# Design review: an antibody Fv against an ArnR1-like winged helix-turn-helix domain

The target was the ArnR1-like winged helix-turn-helix domain-containing protein from Enterobacteriaceae.

Target sequence: MATCSINPYHGIADESKRDAIVKILALLNEEEQPESALIKHSGAGSRSEHILGELRMFGLIQPSVRDGYFALTDRGAYALNEMK

Starting antibody Fv, heavy (VH) and light (VL) chains, each numbered sequentially: VH: QVQLVQSGAEVKKPGSSVKVSCKASGGTFSNYVISWVRQAPGQGLEWMGGIFSKYGVANYAQKFQGRVTITADESTSTAYMELSSLRSEDTAVYYCARAQESNYNALSFFDVWGQGTLVTVSS VL: AIRMTQSPSSVSASVGDRVTITCRASQGISKYLAWYQQKPGRAPKLLISTASTLQSGVPSRFSGGGSGRGFTLTISSLQLEDFATYYCQQYKYGLSTFGQGTKVEIK

Modelled complex:
């Protein structure tokens, strides 16, 4: 089929996870952030690191040239727009 | 300088499980995705799945979902692949491979490969 | 899952020949494609990443091209050490698939 997994979270039923993903992607849409800030502001508590690992594995966020910082990818920007 | 060293060859009966290890020598692997790729005799390469051990995130090819478990031990820089309910069709060389970090995806192309582990499943 | 189809399945060629191998994706993968060389009994060796980026130590007679769904690996002047099996790999969206391989044989 022509279905592309552009947003791997399309139709996600877990509202708290959806909210955390949106918060992380929205922060990165404003500017690059260190990992600690993404964890702190995700609202996901103990789930934050696992969610970050998924975002990295699926290519929604990536390391920036600034050491220890992350940036939003084009895929991540698309996902944010779809999920807001 | 990083090398991936895998456990030795195994002979298994149908219905059993196998667990293959992959140790990173000369470095850690926590910030990389370690993937498993198999190759049946005379056949092509088949990606099975991978693990991002820093975050405890694994992803699997649909074909293997439910039968494969990929884990890692950061303290020993070792990844593991366990394949259950073995069949004769699972006879293959199993490789681990490290995706060199790209700017976009943690899972990318594989520039470091283990030596391969032959798993033979025979009745 | 994204299927990768290579052609031809095999090619017989002589030293000095130009060999072109193609790889087609079942859906768009942009430029997230790599090429590997594998000799019998050996692990695969990365030749090209990101459709066209030649890896360090790989001879310049190897080149890659394409984007989207169609990709090529070209060996401009085949050498004796190039007789091997070649695989493409897509790595878009946190999943990976290989083509079925192309065996390059001595004529």
């Amino acid at each position: 089929m022509a279905t592309c997994s552009i947003n791997p979270y399309h139709g996600i039923a877990d509202e708290s996870k959806r909210d955390a993903i949106v918060k992380i992607l929205a922060l990165l849409n404003e500017e690059e952030q260190p990992e600690s800030a993404l964890i702190k502001h995700s609202g996901a508590g103990s789930r934050s690191e696992h969610i970050l690992g998924e975002l990295r594995m699926f290519g929604l966020i990536q390391p920036s040239v600034r050491d220890g910082y992350f940036a939003l990818t084009d895929r991540g920007a698309y996902a944010l727009n779809e999920m807001k | 300088q990083v090398q991936l060293v895998q456990s030795g060859a195994e002979v298994k009966k149908p219905g059993s499980s196998v667990k293959v290890s992959c140790k990173a020598s000369g470095g850690t692997f926590s910030n990389y995705v370690i993937s498993w790729v198999r190759q049946a005799p005379g056949q092509g390469l088949e990606w099975m799945g991978g693990i991002f051990s820093k975050y405890g995130v694994a992803n699997y090819a649909q074909k293997f979902q439910g039968r494969v478990t990929i884990t890692a031990d950061e303290s020993t820089s070792t990844a593991y692949m366990e394949l259950s309910s073995l069949r004769s069709e699972d006879t293959a060389v199993y490789y681990c491979a490290r995706a060199q970090e790209s700017n976009y995806n943690a899972l990318s192309f594989f520039d470091v490969w283990g030596q391969g582990t032959l798993v033979t499943v025979s009745s | 899952a994204i299927r990768m189809t290579q052609s031809p399945s095999s090619v017989s060629a002589s030293v000095g020949d130009r060999v072109t191998i193609t790889c087609r994706a079942s859906q768009g993968i942009s430029k997230y494609l790599a090429w590997y060389q594998q000799k019998p009994g050996r692990a695969p060796k990365l030749l090209i990443s990101t459709a066209s980026t030649l890896q360090s130590g790989v001879p310049s007679r190897f080149s890659g091209g394409g984007s989207g769904r169609g990709f090529t690996l070209t060996i401009s002047s085949l050498q004796l050490e190039d007789f091997a099996t070649y695989y493409c790999q897509q790595y878009k969206y946190g999943l990976s698939t290989f083509g079925q391989g192309t065996k390059v044989e001595i004529k």

Every structure and every binding outcome described here was computed, and none was measured.

## Heavy N105I with light G94A

This variant put Ile in place of heavy Asn105, in CDR-H3, and Ala in place of light Gly94, in CDR-L3. It was far inferior by the score, so the starting design remained the running best. Asn105 had only grazed the target's Phe58 and Gly59, and Gly94 its Met57 and Arg75. The variant's placement was too uncertain to read new contacts from. Such light contacts do not explain so large a loss, and the two substitutions cannot be separated.

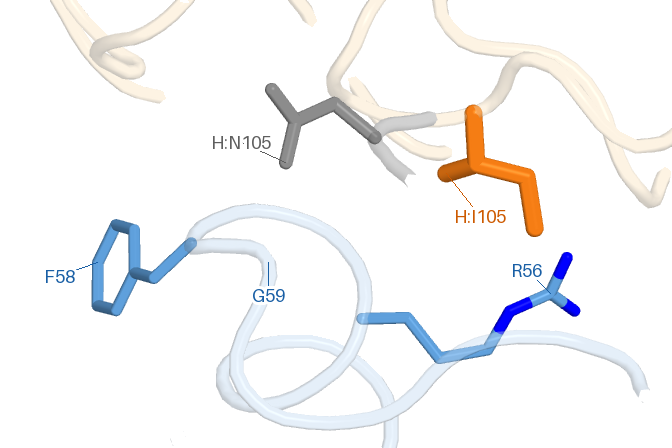
Heavy N105I, with the variant laid onto the earlier design's pose: old side chain gray, new one orange, and target residues Arg56, Phe58 and Gly59 blue. Only one of the repeated predictions is pictured each time, with dashes for its possible hydrogen bonds; the description keeps to bonds found in a majority of the models.

## Heavy K54R with light Y93W

Here Arg replaced Lys at heavy position 54, in CDR-H2, and Trp replaced Tyr at light position 93, in CDR-L3. Predicted binding was essentially unchanged, and the running best was kept. Lys54 had formed a salt bridge with the target's Glu35 while sitting near the like-charged Arg56; Arg54 kept the salt bridge. Trp93 lay against the same target residues as Tyr93 had: Ser5, Ile6 and Arg75. Both substitutions preserved the character of the side chain, positive in one case and aromatic in the other, which probably accounts for the level result.

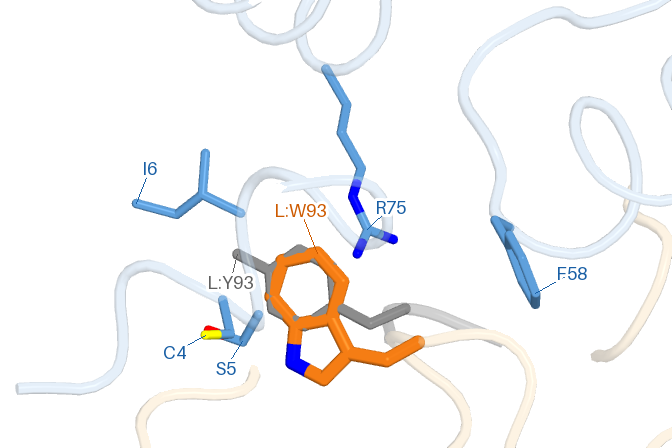
Light Y93W, with target residues Cys4, Ser5, Ile6, Phe58 and Arg75.

## Heavy Y55R with heavy Y104N

Both substitutions removed a heavy-chain Tyr: Y55R in CDR-H2 and Y104N in CDR-H3. The variant was predicted to destabilize the complex severely, and it was not carried forward. Tyr55 had hydrogen-bonded to the target's Glu35 and Arg56 and rested against Glu49, Gly53 and Arg56. Tyr104 had contributed a backbone hydrogen bond to Gln62. No reliable placement emerged for the variant. An Arg at 55 would probably have been repelled by the target's Arg56, but the pair was tested together, so the loss cannot be assigned to either change.

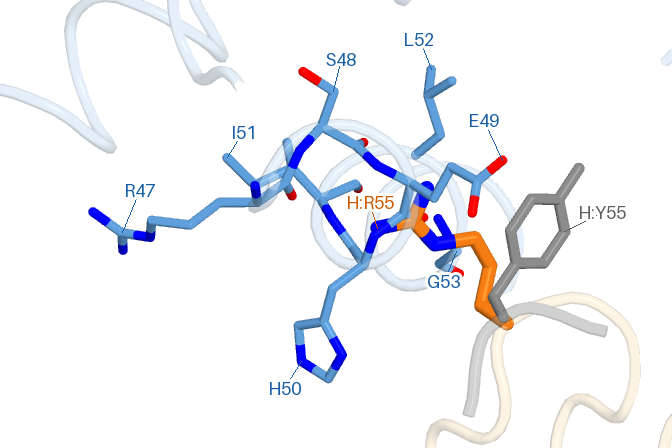
Heavy Y55R, with the variant laid onto the earlier design's pose, and target residues Arg47, Ser48, Glu49, His50, Ile51, Leu52 and Gly53.

## Heavy G56D

This substitution gave heavy position 56, in CDR-H2, an acidic side chain where there had been none. Predicted binding was stronger, and the variant became the running best. Gly56 had made only slight contact with the target's His50, whereas Asp56 formed a hydrogen bond to it. That bond came from the binder's backbone, not from the new carboxylate, so the contacts show a gain at His50 without showing what the acidic group itself contributed.

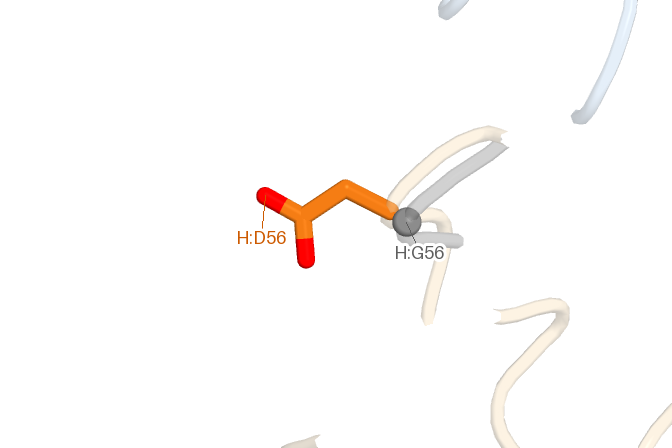
Heavy G56D, with no target residue close enough to be drawn.

## Heavy V33Y with light L95I

Heavy Val33, in CDR-H1, became Tyr, and light Leu95, in CDR-L3, became Ile. The variant was far inferior by the score, leaving the G56D design as the running best. Val33 had nestled against the target's Met57, while Leu95 had no lasting contact with the target. The variant's pose could not be trusted. Tyr is much larger than Val and may have been too bulky beside Met57, though L95I was never tested alone and cannot be excluded as a contributor.

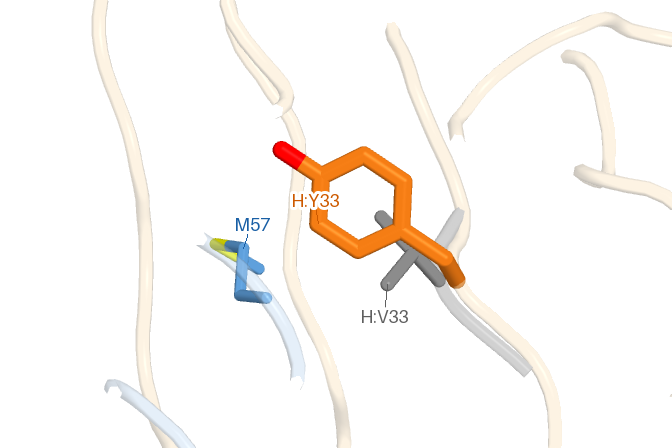
Heavy V33Y, with the variant laid onto the earlier design's pose, and target residue Met57.

## Heavy F52Y with light Y93P

This variant added a hydroxyl to the aromatic ring at heavy position 52, in CDR-H2, and exchanged the aromatic Tyr at light position 93 for the compact Pro. It was superior by the score and became the running best. Phe52 had covered the target's Arg56 and Met57; Tyr52 covered Arg56 alone. Light Pro93 moved from Ile6 and Arg75 to Gly59.

The binder also settled differently. Heavy Asn103 and Tyr104 gained backbone hydrogen bonds to Arg56, and Tyr104 came to lie against Gln62. Hydrogen bonds from heavy Asn31 and Tyr55 to Arg56 were lost, and Lys54 no longer sat close to that like charge. The rearrangement may underlie the gain, but which substitution drove it is unknown.

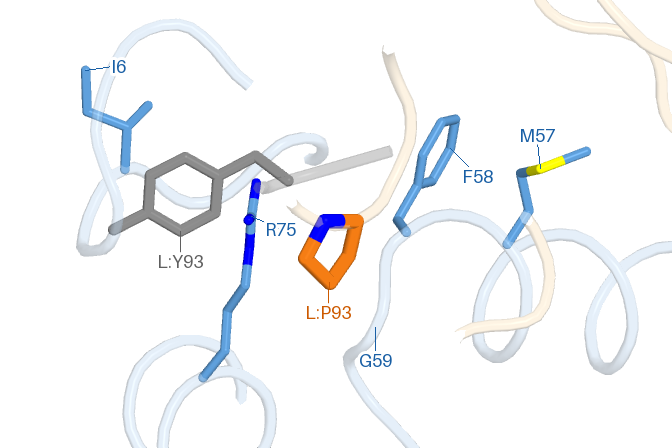
Light Y93P, with target residues Ile6, Met57, Phe58, Gly59 and Arg75.

## Heavy V57F

Heavy position 57, in CDR-H2, went from the small, branched Val to the larger, aromatic Phe. Predicted binding was weaker, and the substitution was dropped. Val57 had touched the target's His50, Gly53, Glu54 and Met57. Phe57 kept all of these but His50, and the neighboring heavy Tyr55 picked up Leu52. The likely reason is size: a bulky ring seems to suit this spot less well than Val.

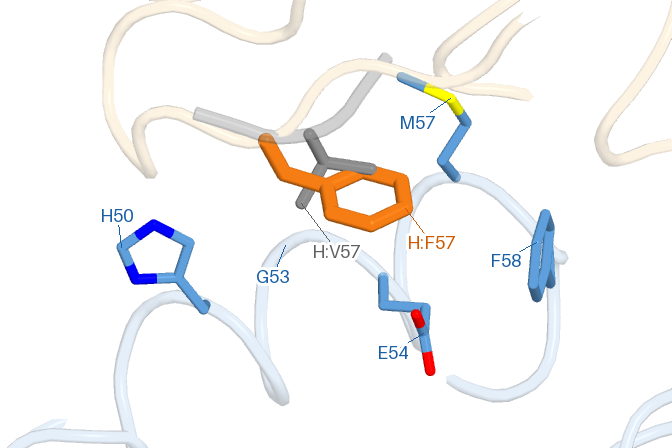
Heavy V57F, with target residues His50, Gly53, Glu54, Met57 and Phe58.

## Heavy Y104G

This substitution stripped heavy position 104, in CDR-H3, of its side chain. The variant was inferior by the score, so the running best stood. Tyr104 had lain against the target's Gln62 and Pro63, and its backbone had hydrogen-bonded to Arg56. Gly104 kept only the backbone bond. Heavy Glu101 gained a salt bridge with Arg56 and contact with Pro63, but heavy Asn103 lost its own backbone bond to Arg56. The missing aromatic surface probably cost more than Glu101 returned.

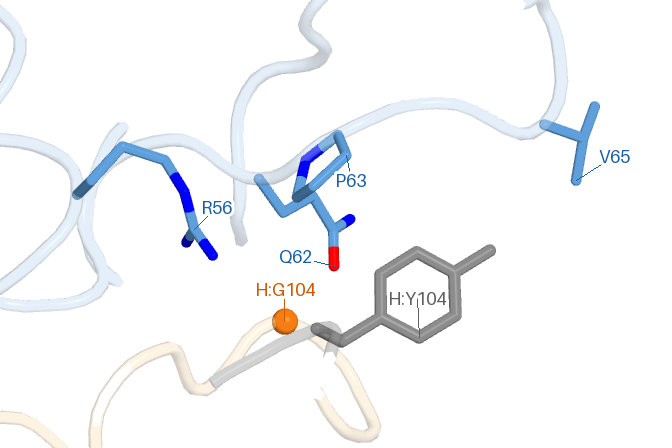
Heavy Y104G, with target residues Arg56, Gln62, Pro63 and Val65.

## Heavy N103D

Asp replaced Asn at heavy position 103, in CDR-H3, adding a negative charge with little change in size. It was predicted to destabilize the complex and was not adopted. The backbone of Asn103 had hydrogen-bonded to the target's Arg56; Asp103 only grazed Gln62. Heavy Glu101 took up a salt bridge with Arg56 instead. An acid near Arg might look attractive, but the new salt bridge apparently did not make up for the lost hydrogen bond.

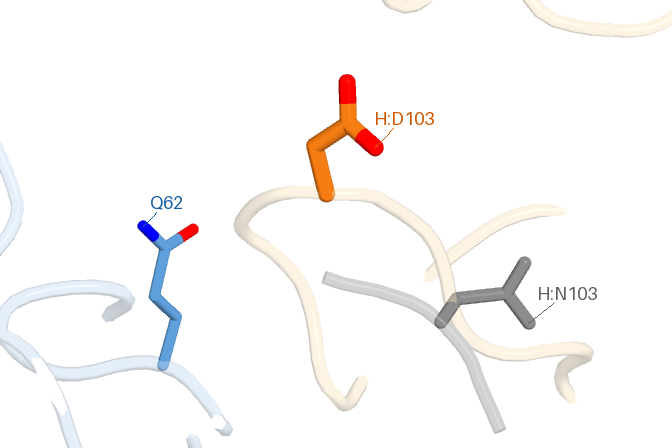
Heavy N103D, with the old binder laid onto the new pose, and target residue Gln62.

## Heavy Y55H

At heavy position 55, in CDR-H2, His replaced Tyr, giving a smaller and more polar ring. Predicted binding was far weaker, and Tyr55 was retained. His55 kept the hydrogen bond to the target's Glu35 and the contacts with Glu49 and Gly53, but no longer lay against Glu35.

The binder shifted as well. Heavy Asn31 and Tyr52 gained hydrogen bonds to Arg56, while Asp56 lost its bond to His50 and Tyr104 lost both Arg56 and Gln62. The smaller ring probably filled the site less fully, letting contacts elsewhere slip.

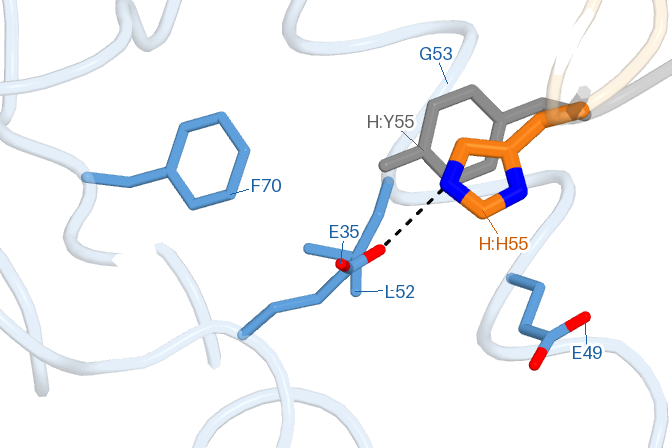
Heavy Y55H, with target residues Glu35, Glu49, Leu52, Gly53 and Phe70.

## Light K92M

Met replaced Lys at light position 92, in CDR-L3, removing a positive charge but keeping a long side chain. The variant was predicted to stabilize the complex further and became the running best. Lys92 had sat loosely near the target's Arg75; Met92 made no lasting contact, while the adjacent light Pro93 came to rest against Arg75. Relief of repulsion between two positive charges is a plausible reason.

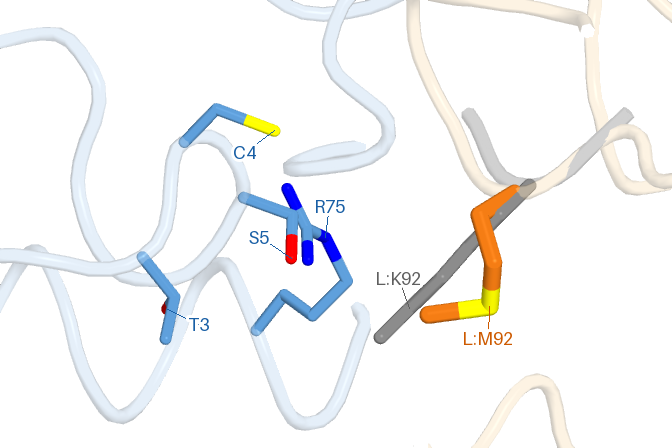
Light K92M, with target residues Thr3, Cys4, Ser5 and Arg75.

## Heavy Y55N

This variant returned to heavy position 55, putting a short, polar Asn in place of Tyr. It was far inferior by the score, and the running best did not change. Tyr55 had hydrogen-bonded to the target's Glu35 and lain across Glu35, Glu49 and Gly53. The variant gave no dependable pose, so its contacts cannot be compared. Loss of the aromatic ring is the likeliest cause.

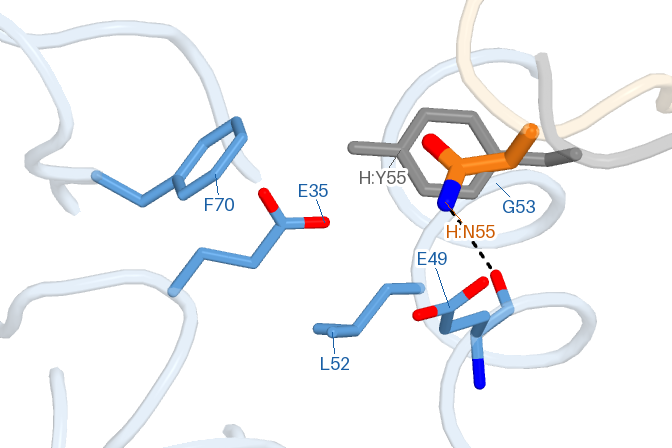
Heavy Y55N, with target residues Glu35, Glu49, Leu52, Gly53 and Phe70.

## Heavy Y52G

Gly took the place of Tyr at heavy position 52, in CDR-H2, removing the whole side chain. Predicted binding was much weaker, and Tyr52 stayed. Tyr52 had covered the target's Arg56; Gly52 merely brushed Met57.

The binder moved, and heavy Asn31 gained a backbone hydrogen bond to Arg56 and contact with Pro63, while Tyr55 reached Leu52. Against that, Asp56 lost its bond to His50, Asn103 its bond to Arg56, and Val57 its contact with Met57. An aromatic side chain over Arg56 seems to have helped hold this arrangement.

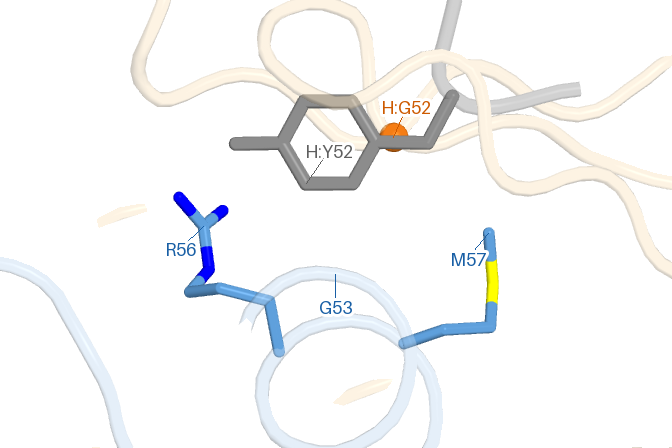
Heavy Y52G, with target residues Gly53, Arg56 and Met57.

## Heavy G50L

Heavy Gly50, at the start of CDR-H2, was replaced by the bulky, greasy Leu. The variant was far inferior by the score and was set aside. Gly50 had just met the target's Met57, and Leu50 pressed firmly against it. Heavy Asn59 also reached Met57, and Glu101 engaged Arg56. Yet heavy Val33 lost Met57, and Lys54 lost its salt bridge with Glu35. Leu probably took up space that the neighboring residues needed.

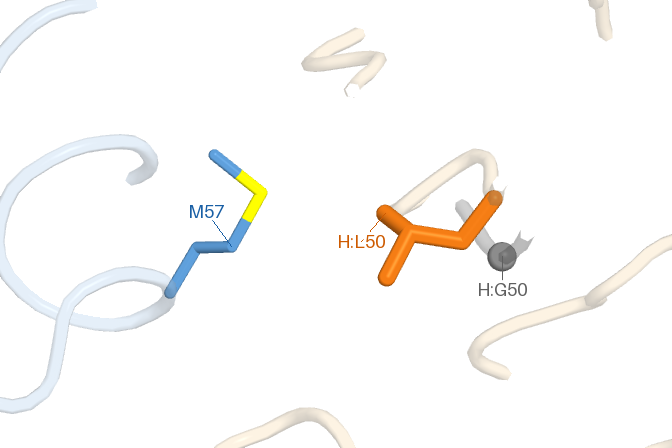
Heavy G50L, with target residue Met57.

## Light L95Y

Tyr replaced Leu at light position 95, in CDR-L3. By the score the variant was on a par with the running best, which was kept. Leu95 had no lasting contact with the target, and Tyr95 only skimmed its Phe58. With so little engaged before or after, a flat result is unsurprising.

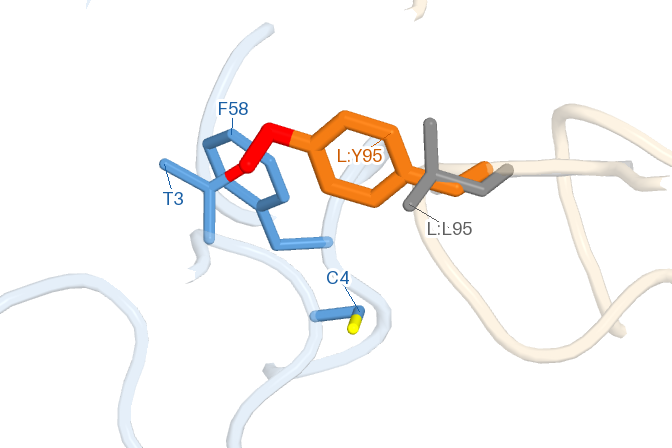
Light L95Y, with target residues Thr3, Cys4 and Phe58.

## Light M92K with light P93Y

Two neighboring CDR-L3 substitutions restored the starting residues, Lys at light 92 and Tyr at light 93. The variant was predicted to destabilize the complex strongly, so Met92 and Pro93 remained. Pro93 had touched the target's Phe58, Gly59 and Arg75; Tyr93 kept only Arg75. Lys92 hovered near Asp74. The binder shifted, and light Gly94 lost a backbone-to-backbone hydrogen bond with Met57. Returning a positive charge close to Arg75 may have hurt, but the two effects cannot be told apart.

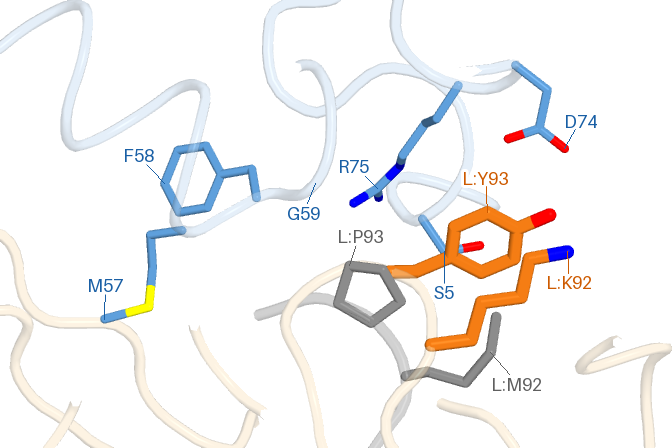
Light M92K and P93Y, with target residues Ser5, Met57, Phe58, Gly59, Asp74 and Arg75.

## Heavy Y104F

Phe replaced Tyr at heavy position 104, removing just the hydroxyl. Predicted binding was weaker, and Tyr104 was kept. Phe104 retained the backbone hydrogen bond to the target's Arg56 and the contact with Gln62, but lost Thr73. The ring alone was evidently not enough in the model; the polar hydroxyl probably helped at this edge of the site.

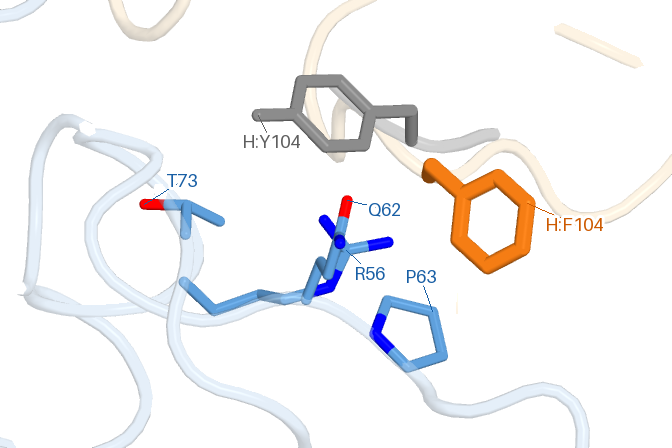
Heavy Y104F, with target residues Arg56, Gln62, Pro63 and Thr73.

## The overall best design

The best design was the K92M variant, which carried heavy F52Y and G56D and light K92M and Y93P. By the score it was far superior to the starting design, and its predicted interface was confident.

Final design, heavy and light chains: VH: QVQLVQSGAEVKKPGSSVKVSCKASGGTFSNYVISWVRQAPGQGLEWMGGIYSKYDVANYAQKFQGRVTITADESTSTAYMELSSLRSEDTAVYYCARAQESNYNALSFFDVWGQGTLVTVSS VL: AIRMTQSPSSVSASVGDRVTITCRASQGISKYLAWYQQKPGRAPKLLISTASTLQSGVPSRFSGGGSGRGFTLTISSLQLEDFATYYCQQYMPGLSTFGQGTKVEIK

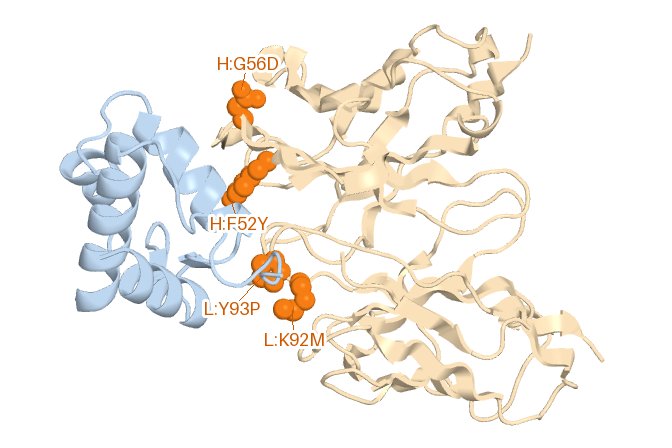
The whole final complex, with the target pale blue, the binder pale orange, and the side chains that differ from the start shown as orange spheres.

## What this target wants from a binder

The predictions favored a heavy-chain CDR-H2 that lies over the target's helical residues from Glu35 to Met57. Position 55 wanted Tyr: His and Asn each cost a great deal alone, and Arg failed in a pair. Position 52 wanted an aromatic side chain over Arg56; Gly was far worse, while the preference for Tyr over Phe rests on a paired trial. Position 54 wanted a positive charge to meet Glu35, with Lys and Arg looking interchangeable. Asp was favored over Gly at 56, Val over Phe at 57, and Gly over Leu at 50. Val33, in CDR-H1, was best left small, though Tyr was tried there only alongside another change.

In CDR-H3, the predictions favored Asn at 103, whose backbone reached Arg56, and a complete Tyr at 104, ring and hydroxyl together, near Gln62 and Thr73.

On the light chain, they favored an uncharged residue at 92, near the target's Arg75. Pro at 93 appeared only in favorable company, so its own value is unproven. Position 95 tolerated Tyr and offered little to gain.

The main things to avoid were added bulk where CDR-H2 is tightly packed, positive charge near Arg75, and trading established contacts for a new salt bridge to Arg56: Glu101 made that bridge in three weaker variants and rescued none of them.